# Fitting a small helical binder to a tail assembly chaperone

The surface in question belongs to a tail assembly chaperone protein, and it is built mostly from helices, with a short strand and some loops alongside. The binder was an 88-residue helical miniprotein.

The target sequence, possibly one domain of the protein: MSALSAFLHPTVTTEEKEVIISKRFLGEDGKPVPFRIRSLTQEENSACNKAATRNIKVNGGYQEKTNQNEYISRIIVAATLEPDFASAEVCEHFGTKDPIQVPNKMLLAGEFAKLSAAILELSGFEQNLDDEAKN

The starting binder: DDEEKFTSEELIDWLYLILIAIVVRSEDFEDFVDDTPISDEDFEDLMDEIFDELMELIKLGKIKNYEEYKRYVLIILRQVLRRYRRRQ

Folding the sequences together gives this model.
């Protein structure tokens, strides 16, 4: 088996994880229901970023500006397997036809941020974050 | 090489998400929000403020790698939180 073959055929293409983001979402047993998330590839992250980016006219010409809340919302929708933010049931409950609006309507600011951080960790950044964030 | 990863255009797309992750896991932020609630709109404004400062430091060459990025996130966070508290 060549070394190139290892890069072409990794043992896992995506990772999945359940994470408790908040005690506000309780199951019928009264226990917090986890969010089920998956890892994102670089291509998927770049697509979310690009979709949230606009050309804005500023001094001296045009400049790209990313709407960071929209970018994070797109990340959350793309990476969250349960709840499915794109489902008709979920979108209708929050009064929108756009899945990108649902995370902002469902989640408190801290929950929104924590869910995005969990997705980042699962996407390969976990070791670098833990060393600095704890202190 | 690991040191060259930070300058990749692809890594730059992750830097805002990395900022958010560092902030929400930091002791400084957790302690602050226990005393001082932050609205969703204000949180977004604070993160944008921090990110703009970080991008300027990268542009000026003062942040050259990922470890420096993480250190500056925490430094700027403390400054921004102090300013926010004074505005209350």
């Amino acid at each position: 088996m060549s070394a190139l073959s290892a890069f072409l055929h990794p043992t896992v293409t995506t990772e999945e994880k359940e994470v408790i983001i908040s005690k506000r979402f309780l199951g019928e047993d009264g226990k917090p229901v986890p969010f089920r998330i998956r890892s994102l590839t670089q291509e998927e992250n770049s697509a979310c970023n690009k979709a949230a980016t606009r050309n804005i006219k500023v001094n001296g010409g045009y400049q790209e500006k990313t709407n960071q809340n929209e970018y994070i919302s797109r990340i959350i929708v793309a990476a969250t397997l349960e709840p499915d933010f794109a489902s008709a049931e979920v979108c209708e409950h929050f009064g929108t036809k756009d899945p990108i609006q649902v995370p902002n309507k469902m989640l408190l600011a801290g929950e929104f941020a924590k869910l995005s951080a969990a997705i980042l960790e699962l996407s390969g950044f976990e070791q670098n974050l833990d060393d600095e964030a704890k202190n | 090489d690991d040191e060259e990863k930070f300058t990749s255009e692809e890594l730059i797309d992750w830097l805002y998400l990395i900022l958010i992750a560092i902030v929400v896991r930091s002791e400084d932020f957790e302690d602050f929000v226990d005393d001082t609630p932050i609205s969703d709109e204000d949180f977004e404004d604070l993160m944008d403020e921090i990110f703009d400062e970080l991008m300027e430091l990268i542009k000026l060459g003062k942040i050259k790698n990922y470890e420096e990025y993480k250190r500056y996130v925490l430094i700027i966070l403390r400054q921004v939180l102090r300013r926010y508290r004074r505005r209350q």

All the structures and binding effects here came from computation, and none from measurement. Each design added substitutions to the best binder so far, which we will call the reference.

## Across the binder's helices

The first design changed glutamate 10 to arginine, glutamate 44 to aspartate and lysine 70 to alanine. The starting binder had no reliable placement on the target, so these residues had no known partners. Benchmarked against that reference, the variant ranked lower for predicted binding. It too lacked a dependable pose, leaving no contacts to explain the drop.

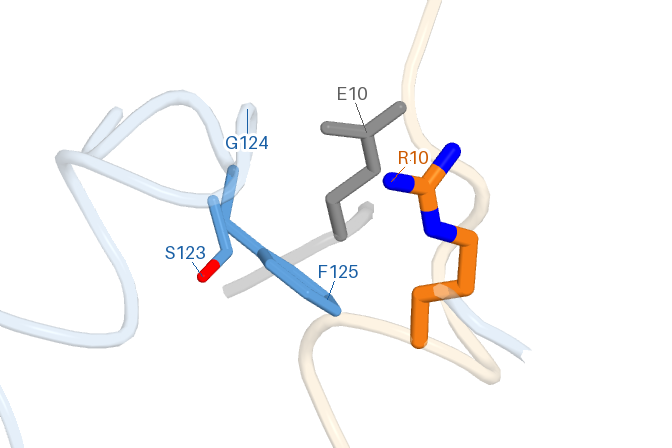
Glutamate 10 to arginine near target Ser123, Gly124 and Phe125, with the old binder laid onto the new pose, the old side chain gray, the new one orange and target residues blue. The close-ups each come from a single predicted structure, whose polar contacts are dashed; the text goes by what most predictions agree on, which may be fewer bonds.

Next came glutamate 10 to alanine, tryptophan 14 to lysine and aspartate 28 to phenylalanine, again with no known partners. With these swapped in, the binder ended up weaker in the prediction. Its position remained uncertain, and so did the cause.

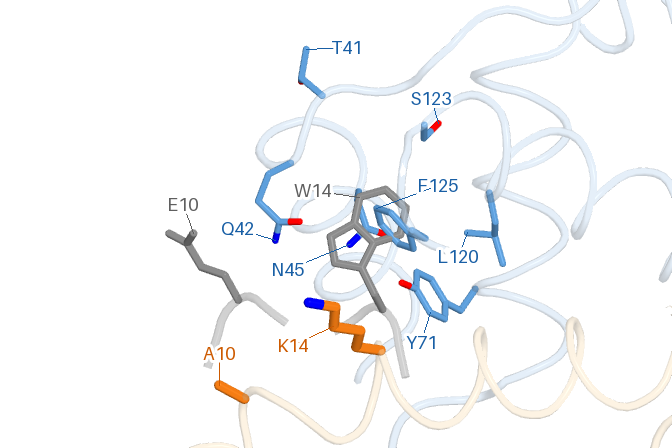
Tryptophan 14 to lysine and glutamate 10 to alanine, with target residues including Gln42, Asn45, Tyr71 and Phe125.

Another design took aspartate 13 to methionine, glutamate 27 to aspartate and aspartate 52 to glutamine, on the same unplaced reference. Predicted binding worsened, with no trustworthy interface to show why.

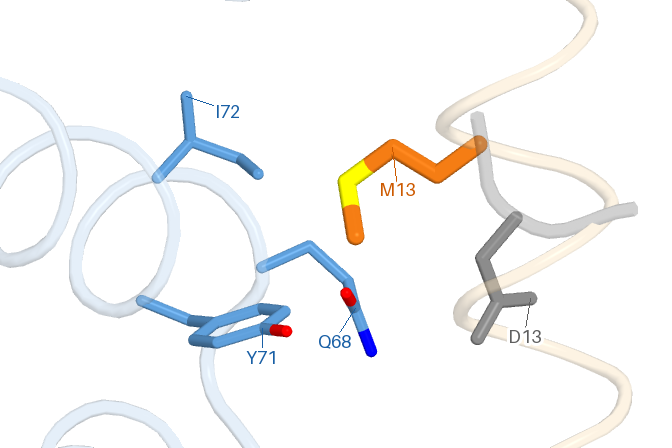
Aspartate 13 to methionine near target Gln68, Tyr71 and Ile72, with the old binder laid onto the new pose.

Then came isoleucine 20 to methionine, threonine 36 to valine and glutamate 44 to asparagine, none with established contacts. This variant looked like a better binder in the model and became the reference. It had a credible pose: Met20, on the first helix, rested against target Ala113, Asn44 grazed target Asn69, and the loop residue Val36 made no lasting contact. Flexible methionine may suit the shallow surface around an alanine, although the three substitutions share the credit.

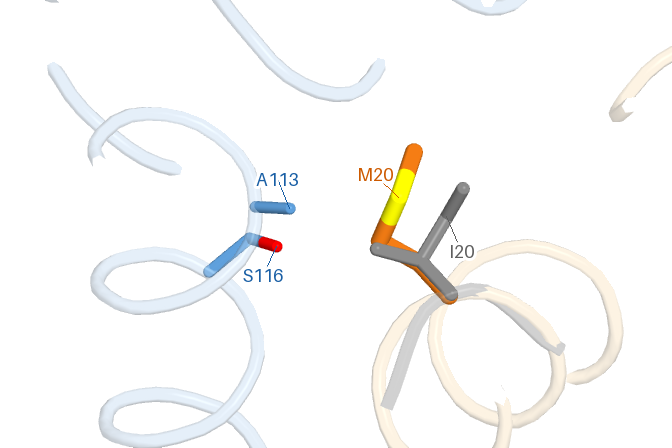
Isoleucine 20 to methionine beside target Ala113 and Ser116.

## The face around target Ala109 to Leu120

The next design combined alanine 21 to isoleucine, valine 33 to threonine and aspartate 48 to glutamine. Ala21 had lain against target Ala117, Val33 had no steady partner, and Asp48 had brushed target Gln68. The computed call was a large loss. The pose became unreliable, and no single substitution could be blamed.

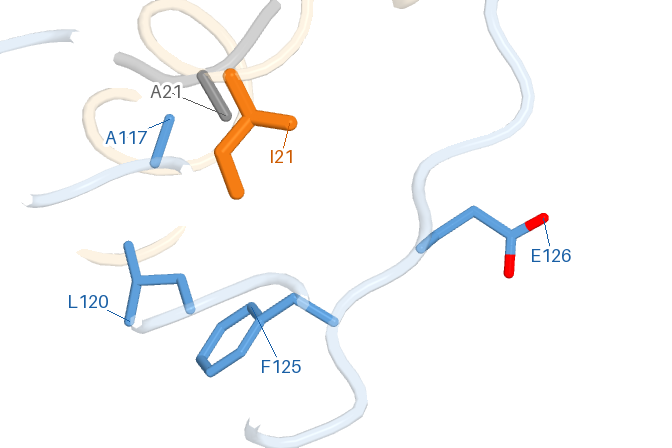
Alanine 21 to isoleucine with target Ala117, Leu120, Phe125 and Glu126.

On the first helix, glutamate 10 went to aspartate, leucine 17 to lysine and methionine 20 to glutamine. Glu10 had touched target Gln42, with a backbone hydrogen bond; Leu17 had nestled against target Ile72, Ser116 and Leu120; and Met20 had covered target Ala113. Against the reference, predicted binding ranked far lower. No dependable pose remained, plausibly because charged and polar groups are costly to bury against a largely hydrophobic patch.

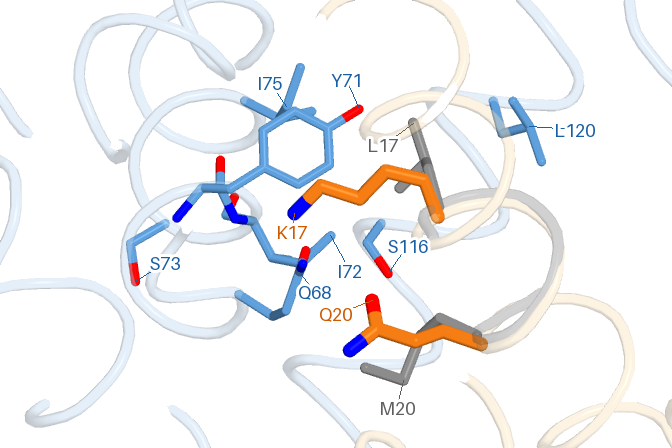
Leucine 17 to lysine and methionine 20 to glutamine, laid onto the earlier pose near target Ile72, Ser116 and Leu120.

We then had glutamate 27 to aspartate, aspartate 40 to methionine and phenylalanine 51 to glutamate. Glu27 had no regular partner, while on the third helix Asp40 had met target Ala109 and Phe51 had leaned on target Gln68. With these in place, the binder was predicted to be stronger, and it became the reference.

Met40 reached target Asn104, Ala109 and Phe112, Glu51 hydrogen-bonded to target Gln68, and Asp27 stayed unengaged. The binder's Val24 and Asn44 also settled against target Lys114 and Asn69, respectively, while its Glu10 no longer rested on Gln42. The likely benefit was better-matched chemistry, with a greasy side chain on a greasy patch and a hydrogen-bond acceptor beside an amide, though neither was tested alone.

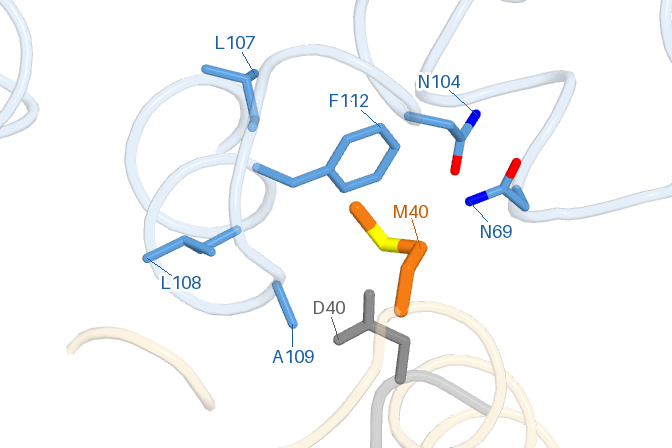
Aspartate 40 to methionine with target residues including Asn104, Ala109 and Phe112.

## The polar edge near target Gln42

A single substitution took aspartate 13 to isoleucine. Asp13 had touched and hydrogen-bonded to target Gln42, with backbone hydrogen bonds to target Asn45 and Tyr71. Modelled binding held about level, and the reference stayed. Ile13 lay against target Asn45, Ser46 and Asn49 and kept the backbone bond to Tyr71, so new packing may have offset the lost polar bonds.

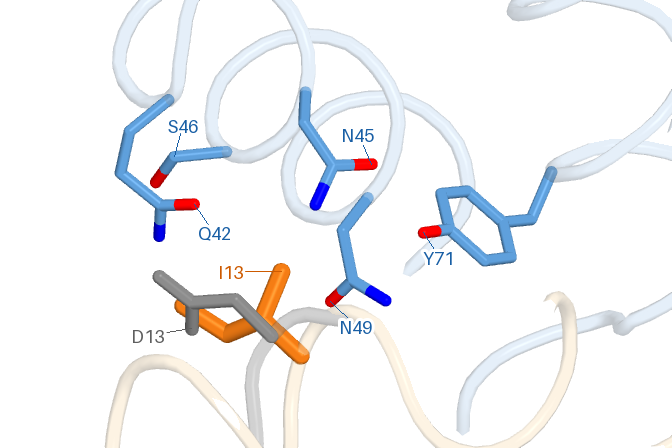
Aspartate 13 to isoleucine among target Gln42, Asn45, Ser46, Asn49 and Tyr71.

One turn away, glutamate 9 to tyrosine replaced a residue that had only skimmed target Gln42. The variant looked like a far worse binder in the prediction. It lost its reliable placement, an effect that so faint a contact does not explain.

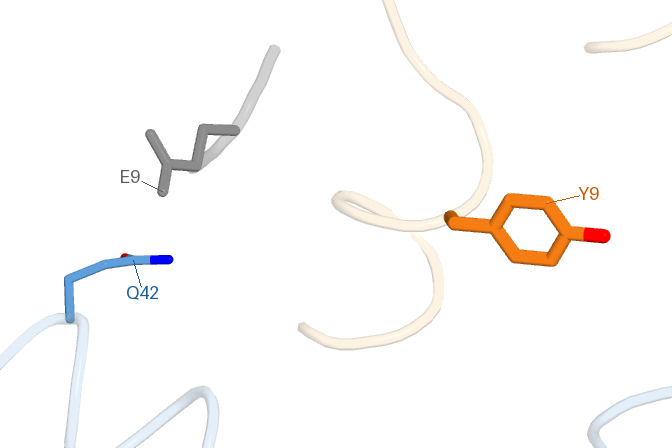
Glutamate 9 to tyrosine, laid onto the earlier pose beside target Gln42.

## The middle of the interface

Next were leucine 17 to isoleucine, arginine 25 to lysine and phenylalanine 43 to leucine. Leu17 had sat against target Ile72, Ser116 and Leu120, Arg25 had formed a salt bridge with target Glu121, and Phe43 had covered target Ala109 and Ala113. The predicted call was a heavy loss. No convincing pose survived, although each replacement kept its chemical class, suggesting that shape or reach mattered at one or more of these positions.

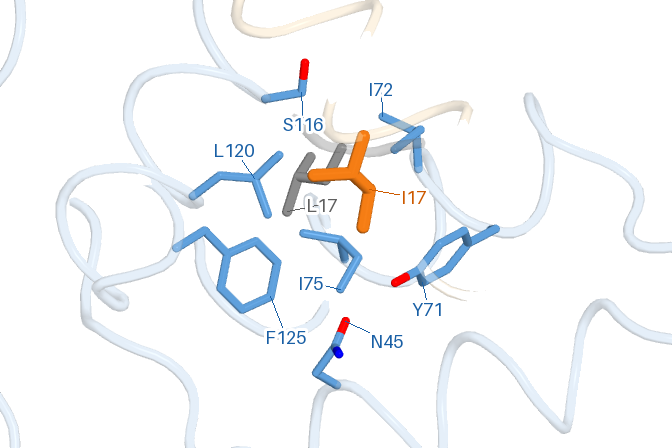
Leucine 17 to isoleucine with target residues including Tyr71, Ile72, Ser116 and Leu120.

Another design made tyrosine 16 to phenylalanine, methionine 20 to isoleucine and phenylalanine 43 to isoleucine. Tyr16 had contacted target Gln68, Tyr71 and Ile72, Met20 target Ala113, and Phe43 both Ala109 and Ala113. Beside the reference, this variant ranked far lower for computed binding. Its placement was uncertain; perhaps branched isoleucines covered the alanines poorly, though the missing hydroxyl could also have mattered.

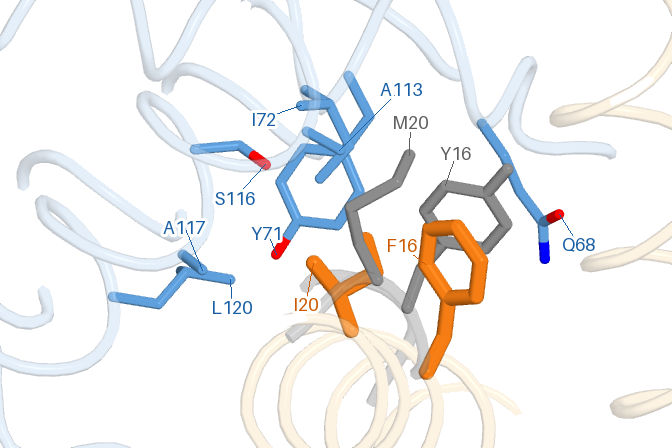
Methionine 20 to isoleucine and tyrosine 16 to phenylalanine, with target residues including Gln68, Tyr71, Ile72 and Ala113.

Then came glutamate 9 to aspartate, phenylalanine 43 to alanine and tyrosine 66 to phenylalanine. Glu9 had grazed target Gln42, Phe43 had spanned target Ala109 and Ala113, and the binder's Tyr66 had no stable partner. With these swapped in, the binder came out much weaker in the model. It had no secure pose, and removing the ring at position 43 may have contributed.

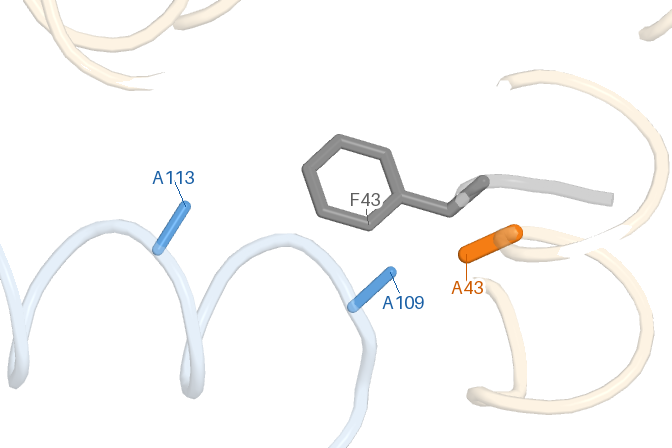
Phenylalanine 43 to alanine opposite target Ala109 and Ala113.

The same positions, starting from the same contacts, then received glutamate 9 to isoleucine, phenylalanine 43 to alanine and tyrosine 66 to methionine. Predicted binding worsened. This time there was a pose, though a shifted one: Ile9 touched target Val58, Ala43 scarcely reached target Ala109, and Met66 stayed unengaged. The binder's Asp13 gained a salt bridge with target Lys65, while its Trp14 left target Gln42 and Asn45. So Ala43 did not always abolish the pose, but it probably left the target's alanines poorly covered.

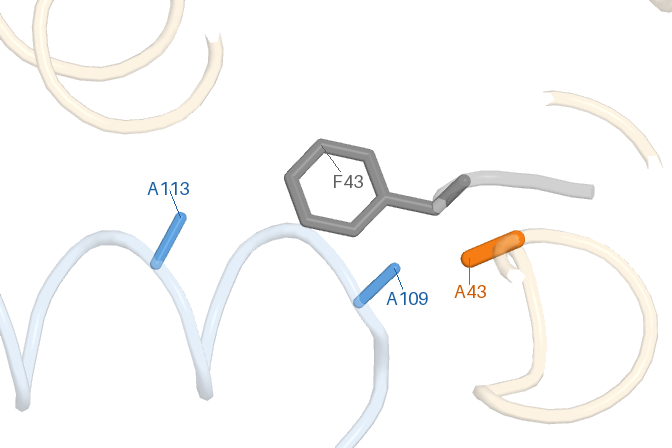
Phenylalanine 43 to alanine in this design, with target Ala109 and Ala113.

## Around target Gln68 and the Ala117 helix

The following design changed glutamate 3 to serine, aspartate 13 to valine and glutamate 51 to lysine. Glu3 had no steady contact, Asp13 had bonded to target Gln42, Asn45 and Tyr71, and Glu51 to target Gln68. The variant looked like a worse binder in the calculation. In a shifted pose, Ser3 remained free, Val13 touched target Thr66 and Tyr71, and Lys51 came close to target Lys65. Since isoleucine had been tolerated at position 13, repulsion between the lysines and the lost Gln68 bond seemed likelier causes.

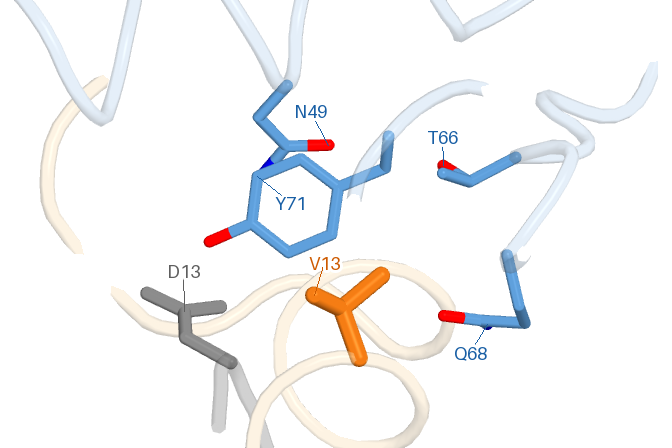
Aspartate 13 to valine near target Asn49, Thr66, Gln68 and Tyr71, with the old binder laid onto the new pose.

Next came glutamate 3 to leucine, tyrosine 16 to glutamate and valine 24 to glutamate. Glu3 had been free, Tyr16 had rested on target Gln68, Tyr71 and Ile72, and Val24 on target Ala113 and Lys114. The modelled call was a steep loss. The pose was no longer dependable, possibly because two packing side chains had become charges that prefer water.

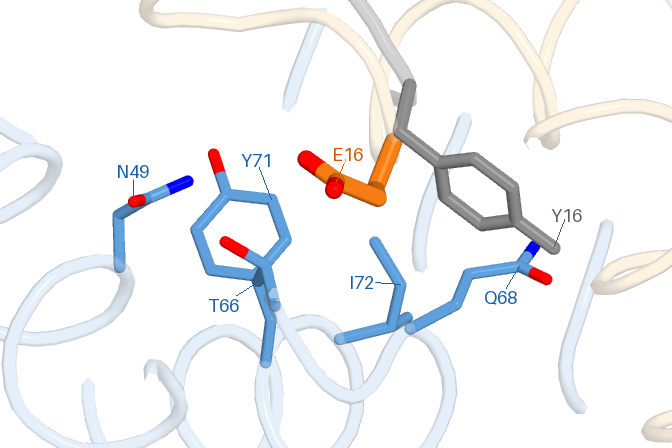
Tyrosine 16 to glutamate with target residues including Gln68, Tyr71 and Ile72.

Alanine 21 to isoleucine then returned on its own, replacing the methyl group that had touched target Ala117. Benchmarked against the reference, it ranked far higher for predicted binding and was carried forward. Ile21 reached target Leu120, Glu121, Phe125 and Glu126, probably filling hydrophobic space that alanine had left open. The pose shifted, and the binder's Glu9 met target Glu64 and hydrogen-bonded to the side chain and backbone of target Thr66, while its Trp14 left Gln42 and Asn45. The earlier loss with Ile21 therefore probably reflected its companion substitutions or the older reference.

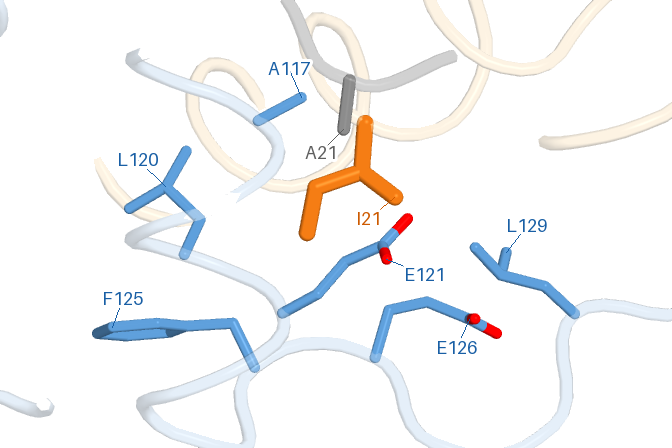
Alanine 21 to isoleucine among target Ala117, Leu120, Glu121, Phe125, Glu126 and Leu129.

## The interface as a whole

That design was the best overall, with a confidently modelled interface and far better predicted binding than the start. It carried the new residues Met20, Ile21, Asp27, Val36, Met40, Asn44 and Glu51.

Its sequence: DDEEKFTSEELIDWLYLILMIIVVRSDDFEDFVDDVPISMEDFNDLMDEIEDELMELIKLGKIKNYEEYKRYVLIILRQVLRRYRRRQ

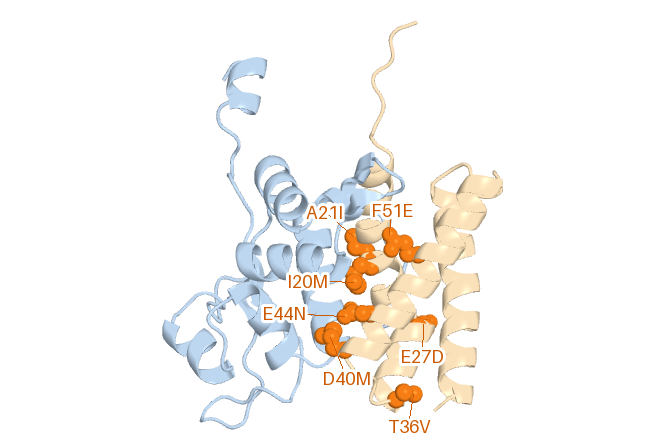
The final complex, with the target pale blue, the binder pale orange and side chains that differ from the start as orange spheres.

The predictions favored a hydrophobic stripe along the binder's first helix. Trp14, Leu17, Ile18, Met20 and Ile21 gathered around target Leu120 and Phe125, with the clearest evidence for isoleucine over alanine at position 21. Binder Tyr16 covered target Gln68 and Ile72, while Val24, Phe29, Met40 and Phe43 supplied nonpolar bulk over the target's stretch from Ala109 to Ala117.

Around that core, the models favored matched polar partners: binder Glu9 with target Thr66, Glu51 with target Gln68, Arg25 with target Glu121, and Lys70 with target Asp130. Binder Asp13 bonded to target Asn49, Thr66 and Gln68, though it had been replaceable in an earlier pose.

The predictions argued against tyrosine at binder position 9. More tentatively, because these substitutions came in groups, they disfavored charged or strongly polar replacements at binder positions 16, 17, 20 and 24, anything smaller than phenylalanine at 43, and a positive charge at 51 near the target's Lys65.